Student: The target is an MPN domain-containing protein from Geodermatophilus sp. LHW52908, and the binder is an antibody Fv, numbered sequentially along each chain.

Target: MMMRPRQLQLPQSVLSHVVQHAERQGAGEVVGLLGGNEEGGRLVARCAVPLTNLAKGRVFIADPYEQFVGIQRLKRRGLELVGIYHSHPGGTPILSPADRVFAMDWNCVHLVVASQEVGRRLWRTGAWLTDSGALHPISVEVMADR

Starting design: VH: DVQLQESGPGLVKPSQSLSLTCSVTGYPIKSYDYLNWIRQFPGNKLEWMGYIIYLDYTEYNPSLKNRVSITRDTSKNQFFLKLNSVTAEDTARYYCTRLVLGSPYWGQGTLVTVSA VL: DIVMTQSQKFMSTSVGDRVSITCKASQNIDDALAWYQQKPGQSPKLLIYSADLRNTGVPDRFTGSGSGTDFTLTINNMKSEDLADYFCQQMDPSRTTFGAGTKLELK

Co-folded model of the target and the binder:
């Protein structure tokens, strides 16, 4: 039985920051943090924290110092780490086998943003939650700000 | 209650390889953990040697000129340092560390002396 | 490599003093600087990251400042338990380097 949370709420402004980060990288993958809170069985993203991807190719390795500092800054703002995002330029919004190795250990949402072609502005999302040592797909609700 | 503990020979002869183990207890090694080796020379100078992370991705201090390798065995909750072709200048206290959500953790360090 | 210089190896001080320890980077590192404290027989302990952010559990008498190339760790109202070695670290994931340390001693 799948447990909480069942949904990621993603304000348009947060999604836009994630997409802008991904578009600046072009063909390379980006990685970053999602800060926010859990409310009533839903994870609500409130900000995106871009990180530097140290890896080449189809994997991501976040800068360890940026990751540490990013998480500390979220905590100081009273936010939780609700998710980690990365991008699949020219790909699908589905976790690869390598992504699943990384994701299995996190107790937060894994958000993938993907464009069908590198340089296109149409980005699709997919999300998974790690719970009890297993990954489960969850819905993404993109919502208006304000 | 997380501990890191270094182990290995305290004395190594010049031109041989130095091999150390870091054992992690109280916390399983996670995909997001950066597992480092840092050494401290007589006179207190600290030098980062390298790290390993998931998919066995590694980065090494260029000053070690490919003498260093870092590996891990997550089934044993351990990671390892190998330093080849040692000289007396490699005499130091060797620390294993990890950088994870929140705070870095350091082992107690183990002294390795390189001497004939 | 980015060279981190702590120009004073030793500093004499007294309980209650304000103490400032400096660190200079050989090139601009923005705010990517950490400060560590090491007491005899112990491993280093993180005090400050991102130049001015205190790590959890670090007393507020420790403050960090600076950016770019010039950084300072300040201890207000120095206490006897603050006698230690202090190191700066530039936080570049592929080539992080440390200062040579500053030992804080009683007068």
């Amino acid at each position: 039985m799948m447990m909480r949370p069942r949904q990621l709420q993603l304000p348009q402004s947060v999604l836009s920051h994630v997409v802008q980060h991904a578009e600046r990288q072009g063909a390379g993958e980006v990685v970053g943090l999602l800060g926010g809170n859990e409310e009533g069985g839903r994870l609500v993203a409130r900000c995106a924290v871009p990180l530097t991807n140290l890896a080449k190719g189809r994997v991501f390795i976040a800068d360890p110092y940026e990751q540490f500092v990013g998480i500390q800054r979220l905590k100081r703002r009273g936010l939780e780490l609700v998710g980690i995002y990365h991008s699949h330029p020219g790909g699908t919004p589905i976790l690869s086998p390598a992504d699943r190795v990384f994701a299995m250990d996190w107790n937060c949402v894994h958000l993938v943003v993907a464009s069908q072609e590198v340089g296109r502005r149409l980005w699709r999302t997919g999300a998974w939650l790690t719970d009890s040592g297993a990954l489960h797909p969850i819905s993404v609700e993109v919502m208006a700000d304000r | 209650d997380v501990q890191l503990q270094e182990s290995g020979p305290g004395l190594v002869k010049p031109s041989q390889s130095l091999s150390l183990t870091c054992s992690v207890t109280g916390y399983p090694i996670k995909s997001y953990d950066y597992l480092n080796w840092i050494r401290q020379f007589p006179g207190n100078k600290l030098e980062w040697m390298g790290y390993i992370i998931y998919l066995d991705y590694t980065e090494y201090n260029p000053s070690l000129k490919n003498r260093v390798s870092i590996t891990r065995d997550t089934s044993k909750n351990q990671f390892f340092l190998k330093l080849n072709s040692v000289t007396a200048e490699d005499t130091a206290r060797y620390y294993c560390t990890r950088l994870v959500l929140g705070s870095p953790y350091w082992g107690q360090g183990t002294l390795v002396t390189v001497s004939a | 490599d980015i060279v981190m210089t702590q120009s004073q190896k030793f500093m004499s001080t007294s309980v209650g003093d304000r103490v400032s320890i400096t660190c200079k980077a050989s090139q601009n590192i923005d705010d990517a600087l950490a400060w560590y404290q090491q007491k005899p027989g112990q491993s280093p302990k993180l005090l400050i990251y991102s130049a001015d952010l205190r790590n959890t559990g670090v007393p507020d008498r420790f403050t960090g400042s600076g950016s770019g190339t010039d950084f300072t760790l300040t201890i207000n109202n120095m206490k006897s338990e603050d006698l230690a070695d202090y190191f700066c670290q530039q936080m570049d994931p592929s080539r992080t380097t440390f200062g040579a340390g500053t030992k804080l001693e009683l007068k």

How does the antibody sit?

Tutor: Its heavy CDR-H1 and CDR-H2 loops cover the target's Phe60 to Ala62 loop and the region from Ala98 to Trp106. CDR-H3 and the light chain meet the target helix running from Pro64 to Arg76. Every structure here, and every gain, loss or tie, is a computational estimate rather than a measurement.

Student: What does heavy Y54H do?

Tutor: It gives a poorer predicted binder. Heavy Tyr54, in CDR-H2, hydrogen-bonds to the backbone of target Phe60 and lies against Ile61 and Phe102. Histidine keeps Phe102 and meets Val101 but loses the other contacts, probably because its smaller ring cannot span the site.

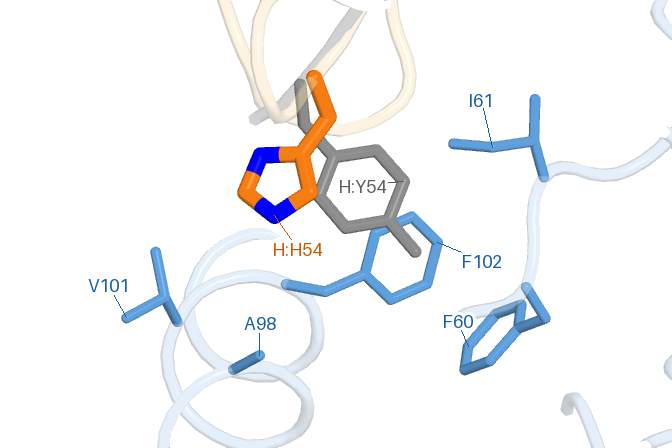
Heavy Y54H near target Phe60, Ile61 and Phe102, with the old side chain gray, the new one orange and target residues blue. Dashes in these pictures mark polar contacts in a single prediction; some don't hold up in repeat predictions, and the text doesn't count them.

Student: And heavy S31D, in CDR-H1?

Tutor: The modelled interaction gets much weaker. Serine hydrogen-bonds to target Asp105 and the backbone of Phe102. Aspartate keeps a backbone bond to Asp105 but loses Phe102 and brings like charges together, which probably repel.

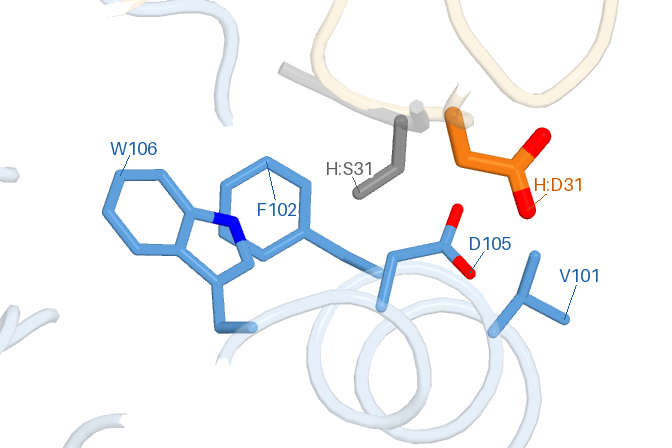
Heavy S31D beside target Phe102 and Asp105.

Student: What about heavy K30S + L99S?

Tutor: The modelled interface deteriorates sharply. In the incumbent, heavy Lys30 touches target Asp105, while heavy Leu99 in CDR-H3 rests against Pro64, Tyr65 and Phe68. The variant has no reliable placement, so its contacts cannot be read. Losing a positive charge or a hydrophobic side chain could each matter.

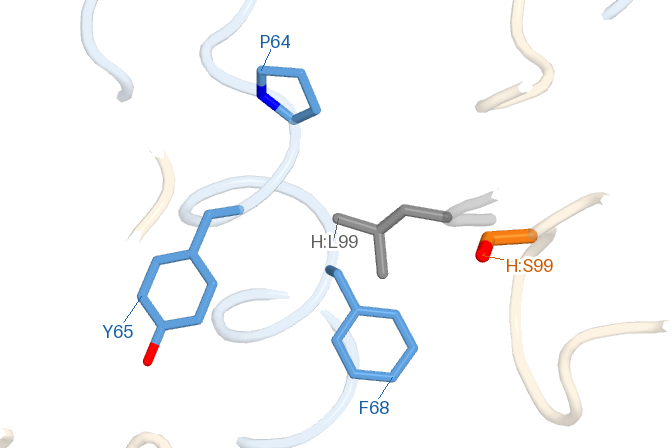
Heavy L99S with target Pro64, Tyr65 and Phe68.

Student: How does heavy G102D fare?

Tutor: It is a better predicted binder and becomes the incumbent. This CDR-H3 glycine offers only a backbone hydrogen bond to target Gln72. Aspartate keeps that bond, touches Ile71 and forms a salt bridge with Lys75. An acid probably suits this spot because a positive partner is within reach.

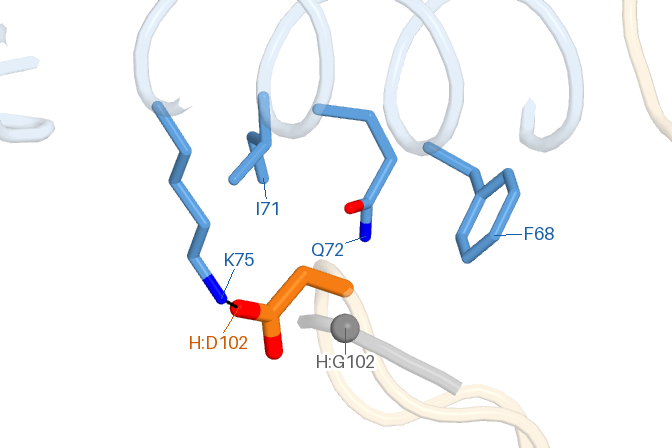
Heavy G102D with target Ile71, Gln72 and Lys75.

Student: What happens with heavy I29K + L101S?

Tutor: The modelled interaction weakens greatly. Heavy position 29 only grazes target Asp105 with either residue. Heavy Leu101 lies against target Ile71 and Trp106, whereas serine loses Trp106 and adds a backbone bond to Gln72. Lost hydrophobic cover may be responsible, though lysine could also disturb CDR-H1, where other contacts with Asp105 disappear.

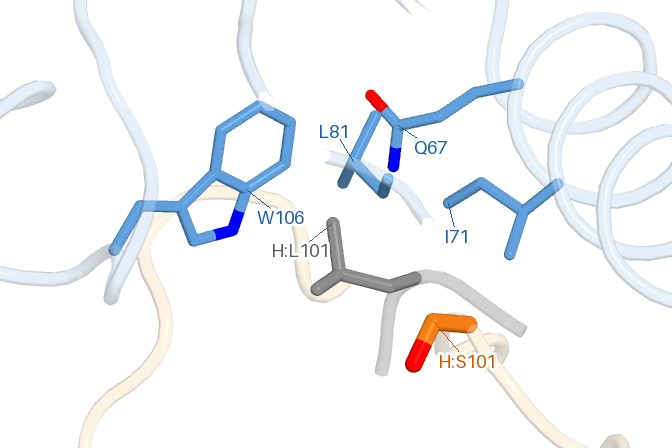
Heavy L101S with target Ile71 and Trp106.

Student: And heavy Y54M + light D31I?

Tutor: That variant is a far poorer predicted binder. Methionine still touches target Ile61 and Phe102, but loses Val101 and has no hydroxyl for the Phe60 backbone. In CDR-L1, isoleucine removes the salt bridge between light Asp31 and target Arg73. Either loss could contribute.

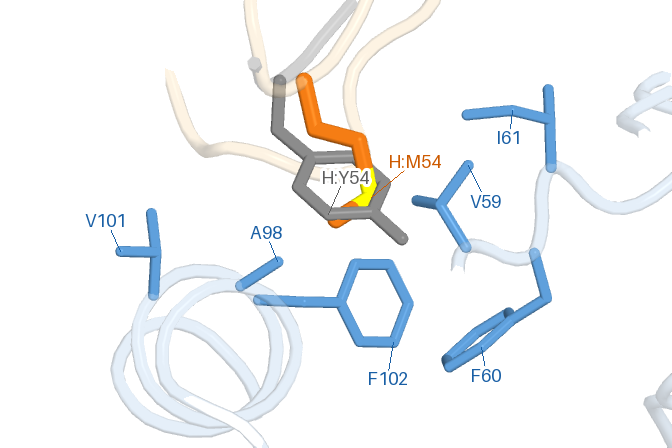
Heavy Y54M with target Phe60, Ile61, Val101 and Phe102.

Student: What does heavy Y54H do now that heavy Asp102 is present?

Tutor: The modelled interface deteriorates badly. Of tyrosine's target partners, histidine holds only Phe102, and neighbouring heavy Leu55 lets go of target Ala98 and Val101. The added salt bridge in CDR-H3 does not appear to compensate.

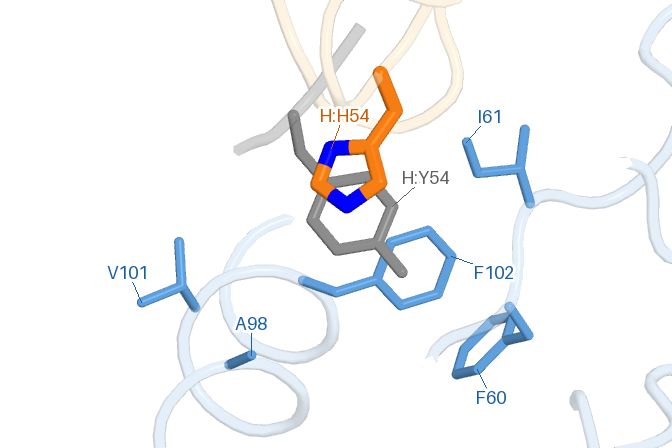
Heavy Y54H with target Phe60, Ile61, Val101 and Phe102.

Student: How about heavy Y51L + light L33A?

Tutor: The modelled interaction gets much weaker. Heavy Tyr51 only brushes target Leu54 and Ile61, light Leu33 only brushes target Tyr65, and neither replacement makes a lasting contact. Such small losses hardly explain the result. Perhaps the original residues support their loops.

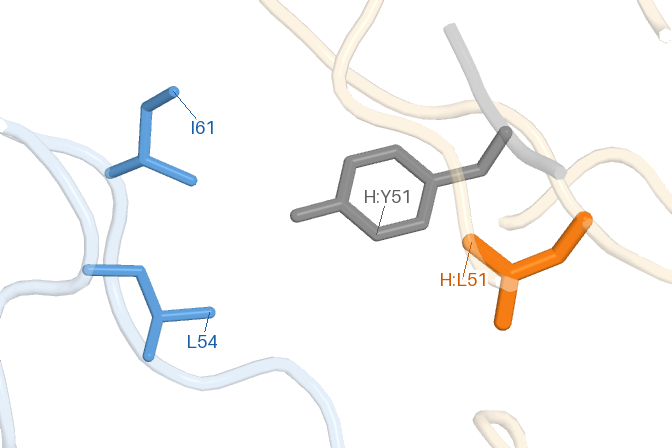
Heavy Y51L with target Leu54 and Ile61.

Student: What comes of light A32L, in CDR-L1?

Tutor: It makes a much poorer predicted binder. Alanine sits at the edge of target Tyr65, and leucine finds no stable partner. The light chain also loses contacts with target Leu54 and Val69, and light Ser50 loses its backbone bond to Tyr65. Leucine may unsettle the surrounding fit while offering nothing in return.

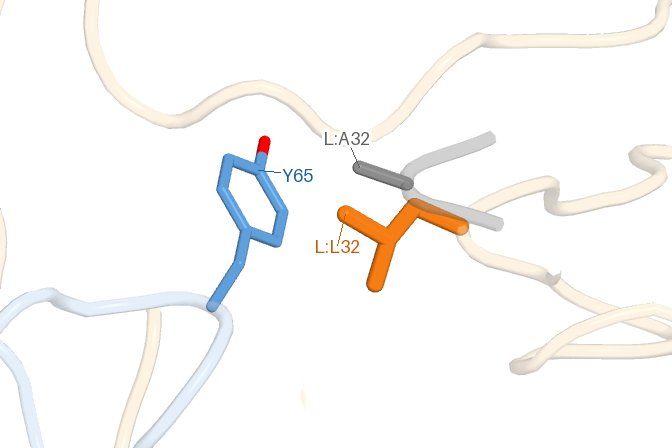
Light A32L beside target Tyr65.

Student: And heavy Y34F?

Tutor: The modelled interaction gets weaker. Heavy Tyr34, in CDR-H1, touches target Ile61 and Pro64 and hydrogen-bonds to the Ala62 backbone. Phenylalanine retains only Pro64. Since it differs by just the hydroxyl, that group probably helps secure the target loop.

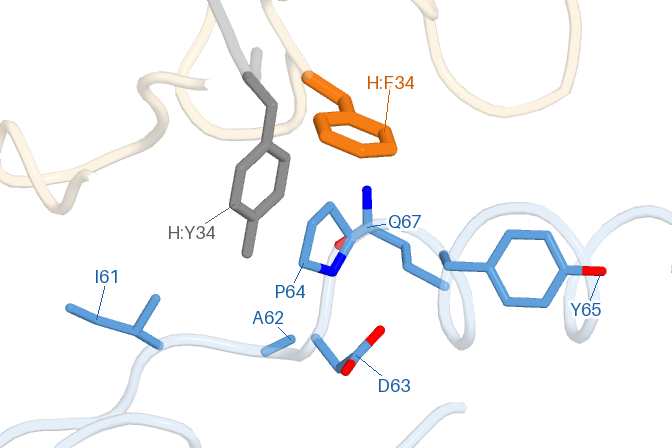
Heavy Y34F with target Ile61, Ala62 and Pro64.

Student: What about heavy Y32N + Y57L?

Tutor: The modelled interface deteriorates severely. Heavy Tyr32 covers target Phe102, Asp105 and Trp106, and heavy Tyr57 lies along target Ala55 and Ile61. With both rings gone, the prediction settles on no dependable arrangement. Broad aromatic surfaces may be needed, but the two substitutions cannot be judged separately.

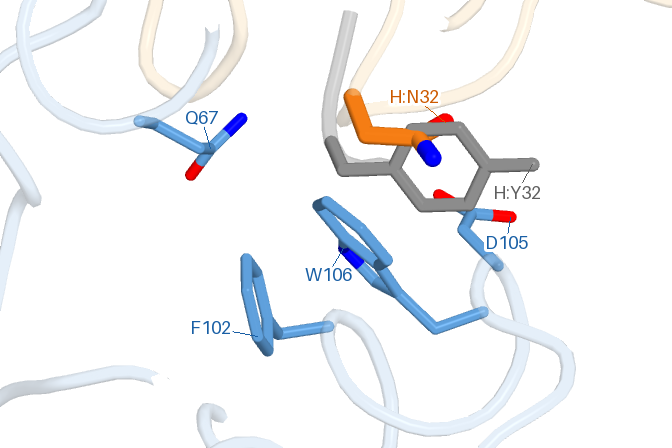
Heavy Y32N with target Phe102, Asp105 and Trp106.

Student: How does heavy D102W + light P93R turn out?

Tutor: It is a poorer predicted binder. Tryptophan keeps the backbone bond to target Gln72 but gives up Ile71 and the Lys75 salt bridge. In CDR-L3, light Pro93 fits against target Leu54, Asp63 and Pro64, whereas arginine merely skims Asp63. A nearby opposite charge does not guarantee a salt bridge.

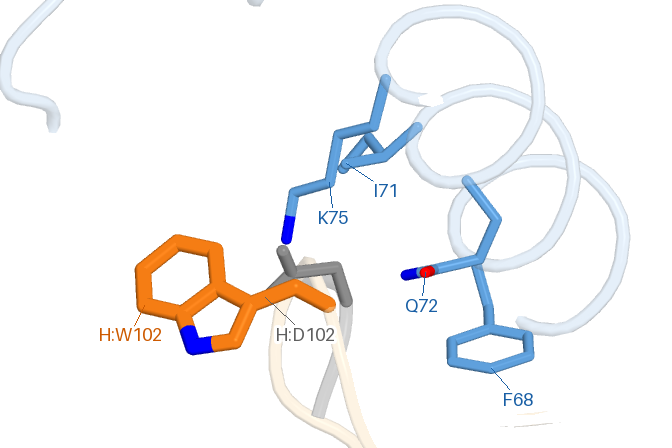
Heavy D102W with target Ile71, Gln72 and Lys75.

Student: And heavy D102W + light R54W?

Tutor: Here the modelled interaction gets far weaker. The heavy tryptophan touches target Phe68 in place of Ile71, Gln72 and Lys75. In CDR-L2, the backbone bond from light Arg54 to target Arg76 disappears, with nothing replacing it. Both variants with heavy Trp102 lose the salt bridge, though neither isolates its cost.

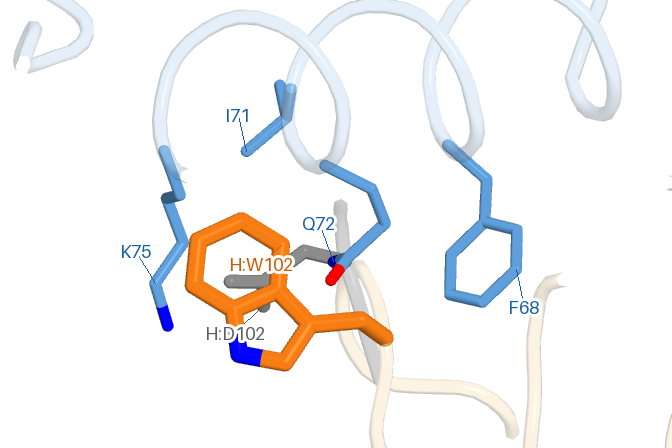
Heavy D102W with target Phe68, Ile71, Gln72 and Lys75.

Student: What does heavy S31Q + light A32V give?

Tutor: A much poorer predicted binder. Glutamine reaches target Val101 but loses serine's hydrogen bond to the Phe102 backbone. Valine picks up target Val69, while light Leu46 loses target Phe68. As with aspartate, heavy position 31 may struggle to fit anything longer than serine, although valine could share the blame.

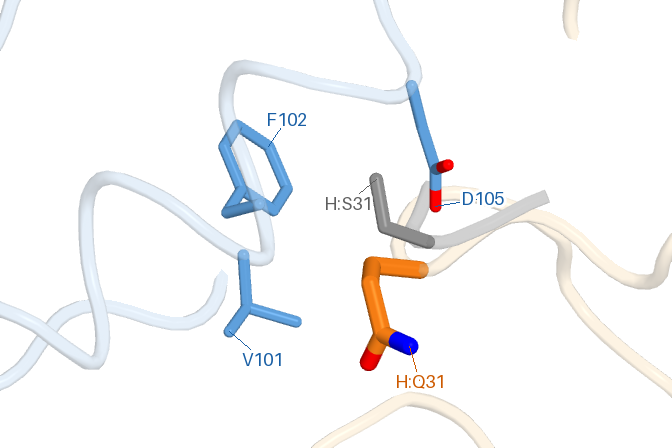
Heavy S31Q with target Val101, Phe102 and Asp105.

Student: What about heavy L55W + light M91W?

Tutor: The modelled interface deteriorates. Heavy Leu55 nestles among target Val59, Ala98 and Val101, and tryptophan retains only Ala98. In CDR-L3, the other tryptophan extends methionine's contact with target Tyr65 to Phe68 and Val69. That gain may be outweighed by a poor fit in CDR-H2.

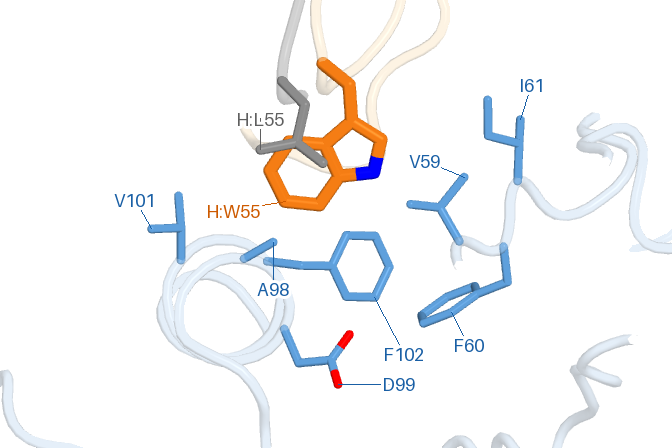
Heavy L55W with target Val59, Ala98 and Val101.

Student: And light A32R + R95H?

Tutor: The modelled interaction gets stronger, and this variant becomes the incumbent. Where alanine hardly reaches target Tyr65, arginine lies against it and forms salt bridges with Asp63 and Glu66. Light position 95 makes no lasting target contact either way. Charge pairing is the likely explanation, and leucine and valine could not supply it, but histidine may contribute indirectly.

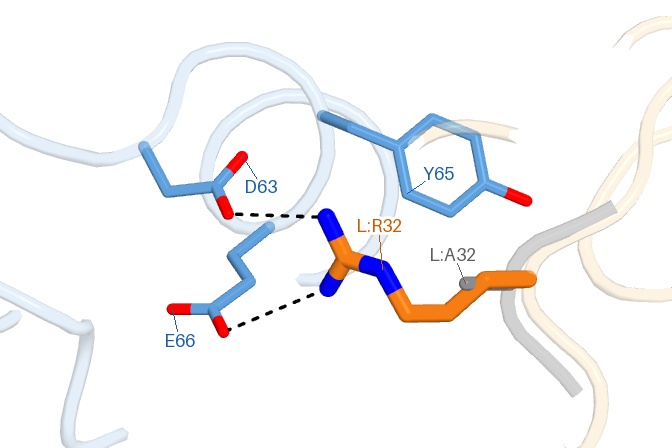
Light A32R with target Asp63, Tyr65 and Glu66.

Student: What happens with light N55M?

Tutor: The modelled interface is about unchanged, so the incumbent stays. This CDR-L2 asparagine just grazes target Phe68, and methionine makes fuller contact. Other binder residues already cover that ring, which may be why the addition counts for little.

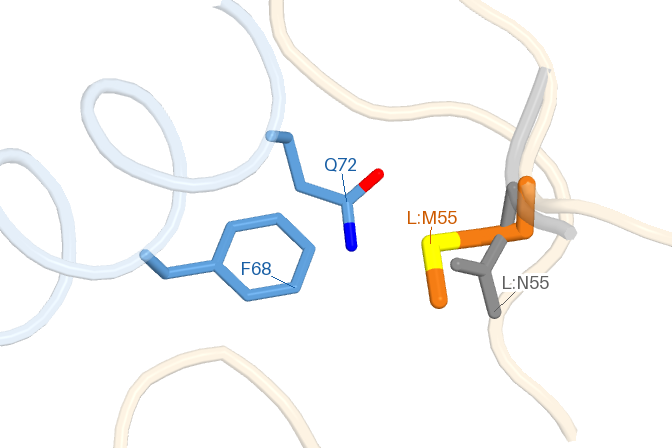
Light N55M with target Phe68 and Gln72.

Student: Which design is best overall?

Tutor: The one carrying heavy G102D and light A32R + R95H. It is a far better predicted binder than the start, and its interface is modelled with confidence.

Final design: VH: DVQLQESGPGLVKPSQSLSLTCSVTGYPIKSYDYLNWIRQFPGNKLEWMGYIIYLDYTEYNPSLKNRVSITRDTSKNQFFLKLNSVTAEDTARYYCTRLVLDSPYWGQGTLVTVSA VL: DIVMTQSQKFMSTSVGDRVSITCKASQNIDDRLAWYQQKPGQSPKLLIYSADLRNTGVPDRFTGSGSGTDFTLTINNMKSEDLADYFCQQMDPSHTTFGAGTKLELK

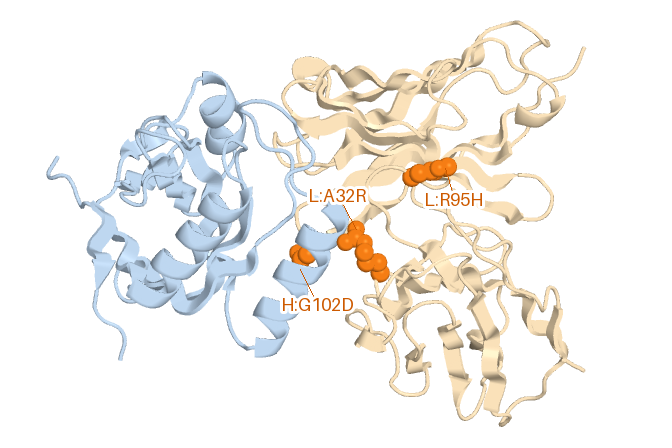
The final complex, with the target pale blue, the binder pale orange and side chains that differ from the start as orange spheres.

Student: So what does this target want from a binder?

Tutor: The predictions favor a close-fitting aromatic and hydrophobic core with matched charges around it. They favor tyrosines at heavy 34 and 54, whose hydroxyls can reach the target backbone at Ala62 and Phe60, and a small serine at heavy 31 beside target Phe102 and Asp105. Heavy Tyr32, Tyr57, Leu55, Leu99 and Leu101 and light Pro93 also seem worth keeping, though they are only replaced in paired substitutions.

For charges, the predictions favor an acid at heavy 102 facing target Lys75, and arginine at light 32 facing target Asp63 and Glu66. They disfavor an acid beside target Asp105, removal of those tyrosine hydroxyls, leucine at light 32, and bulk that comes at the expense of an existing hydrogen bond or salt bridge.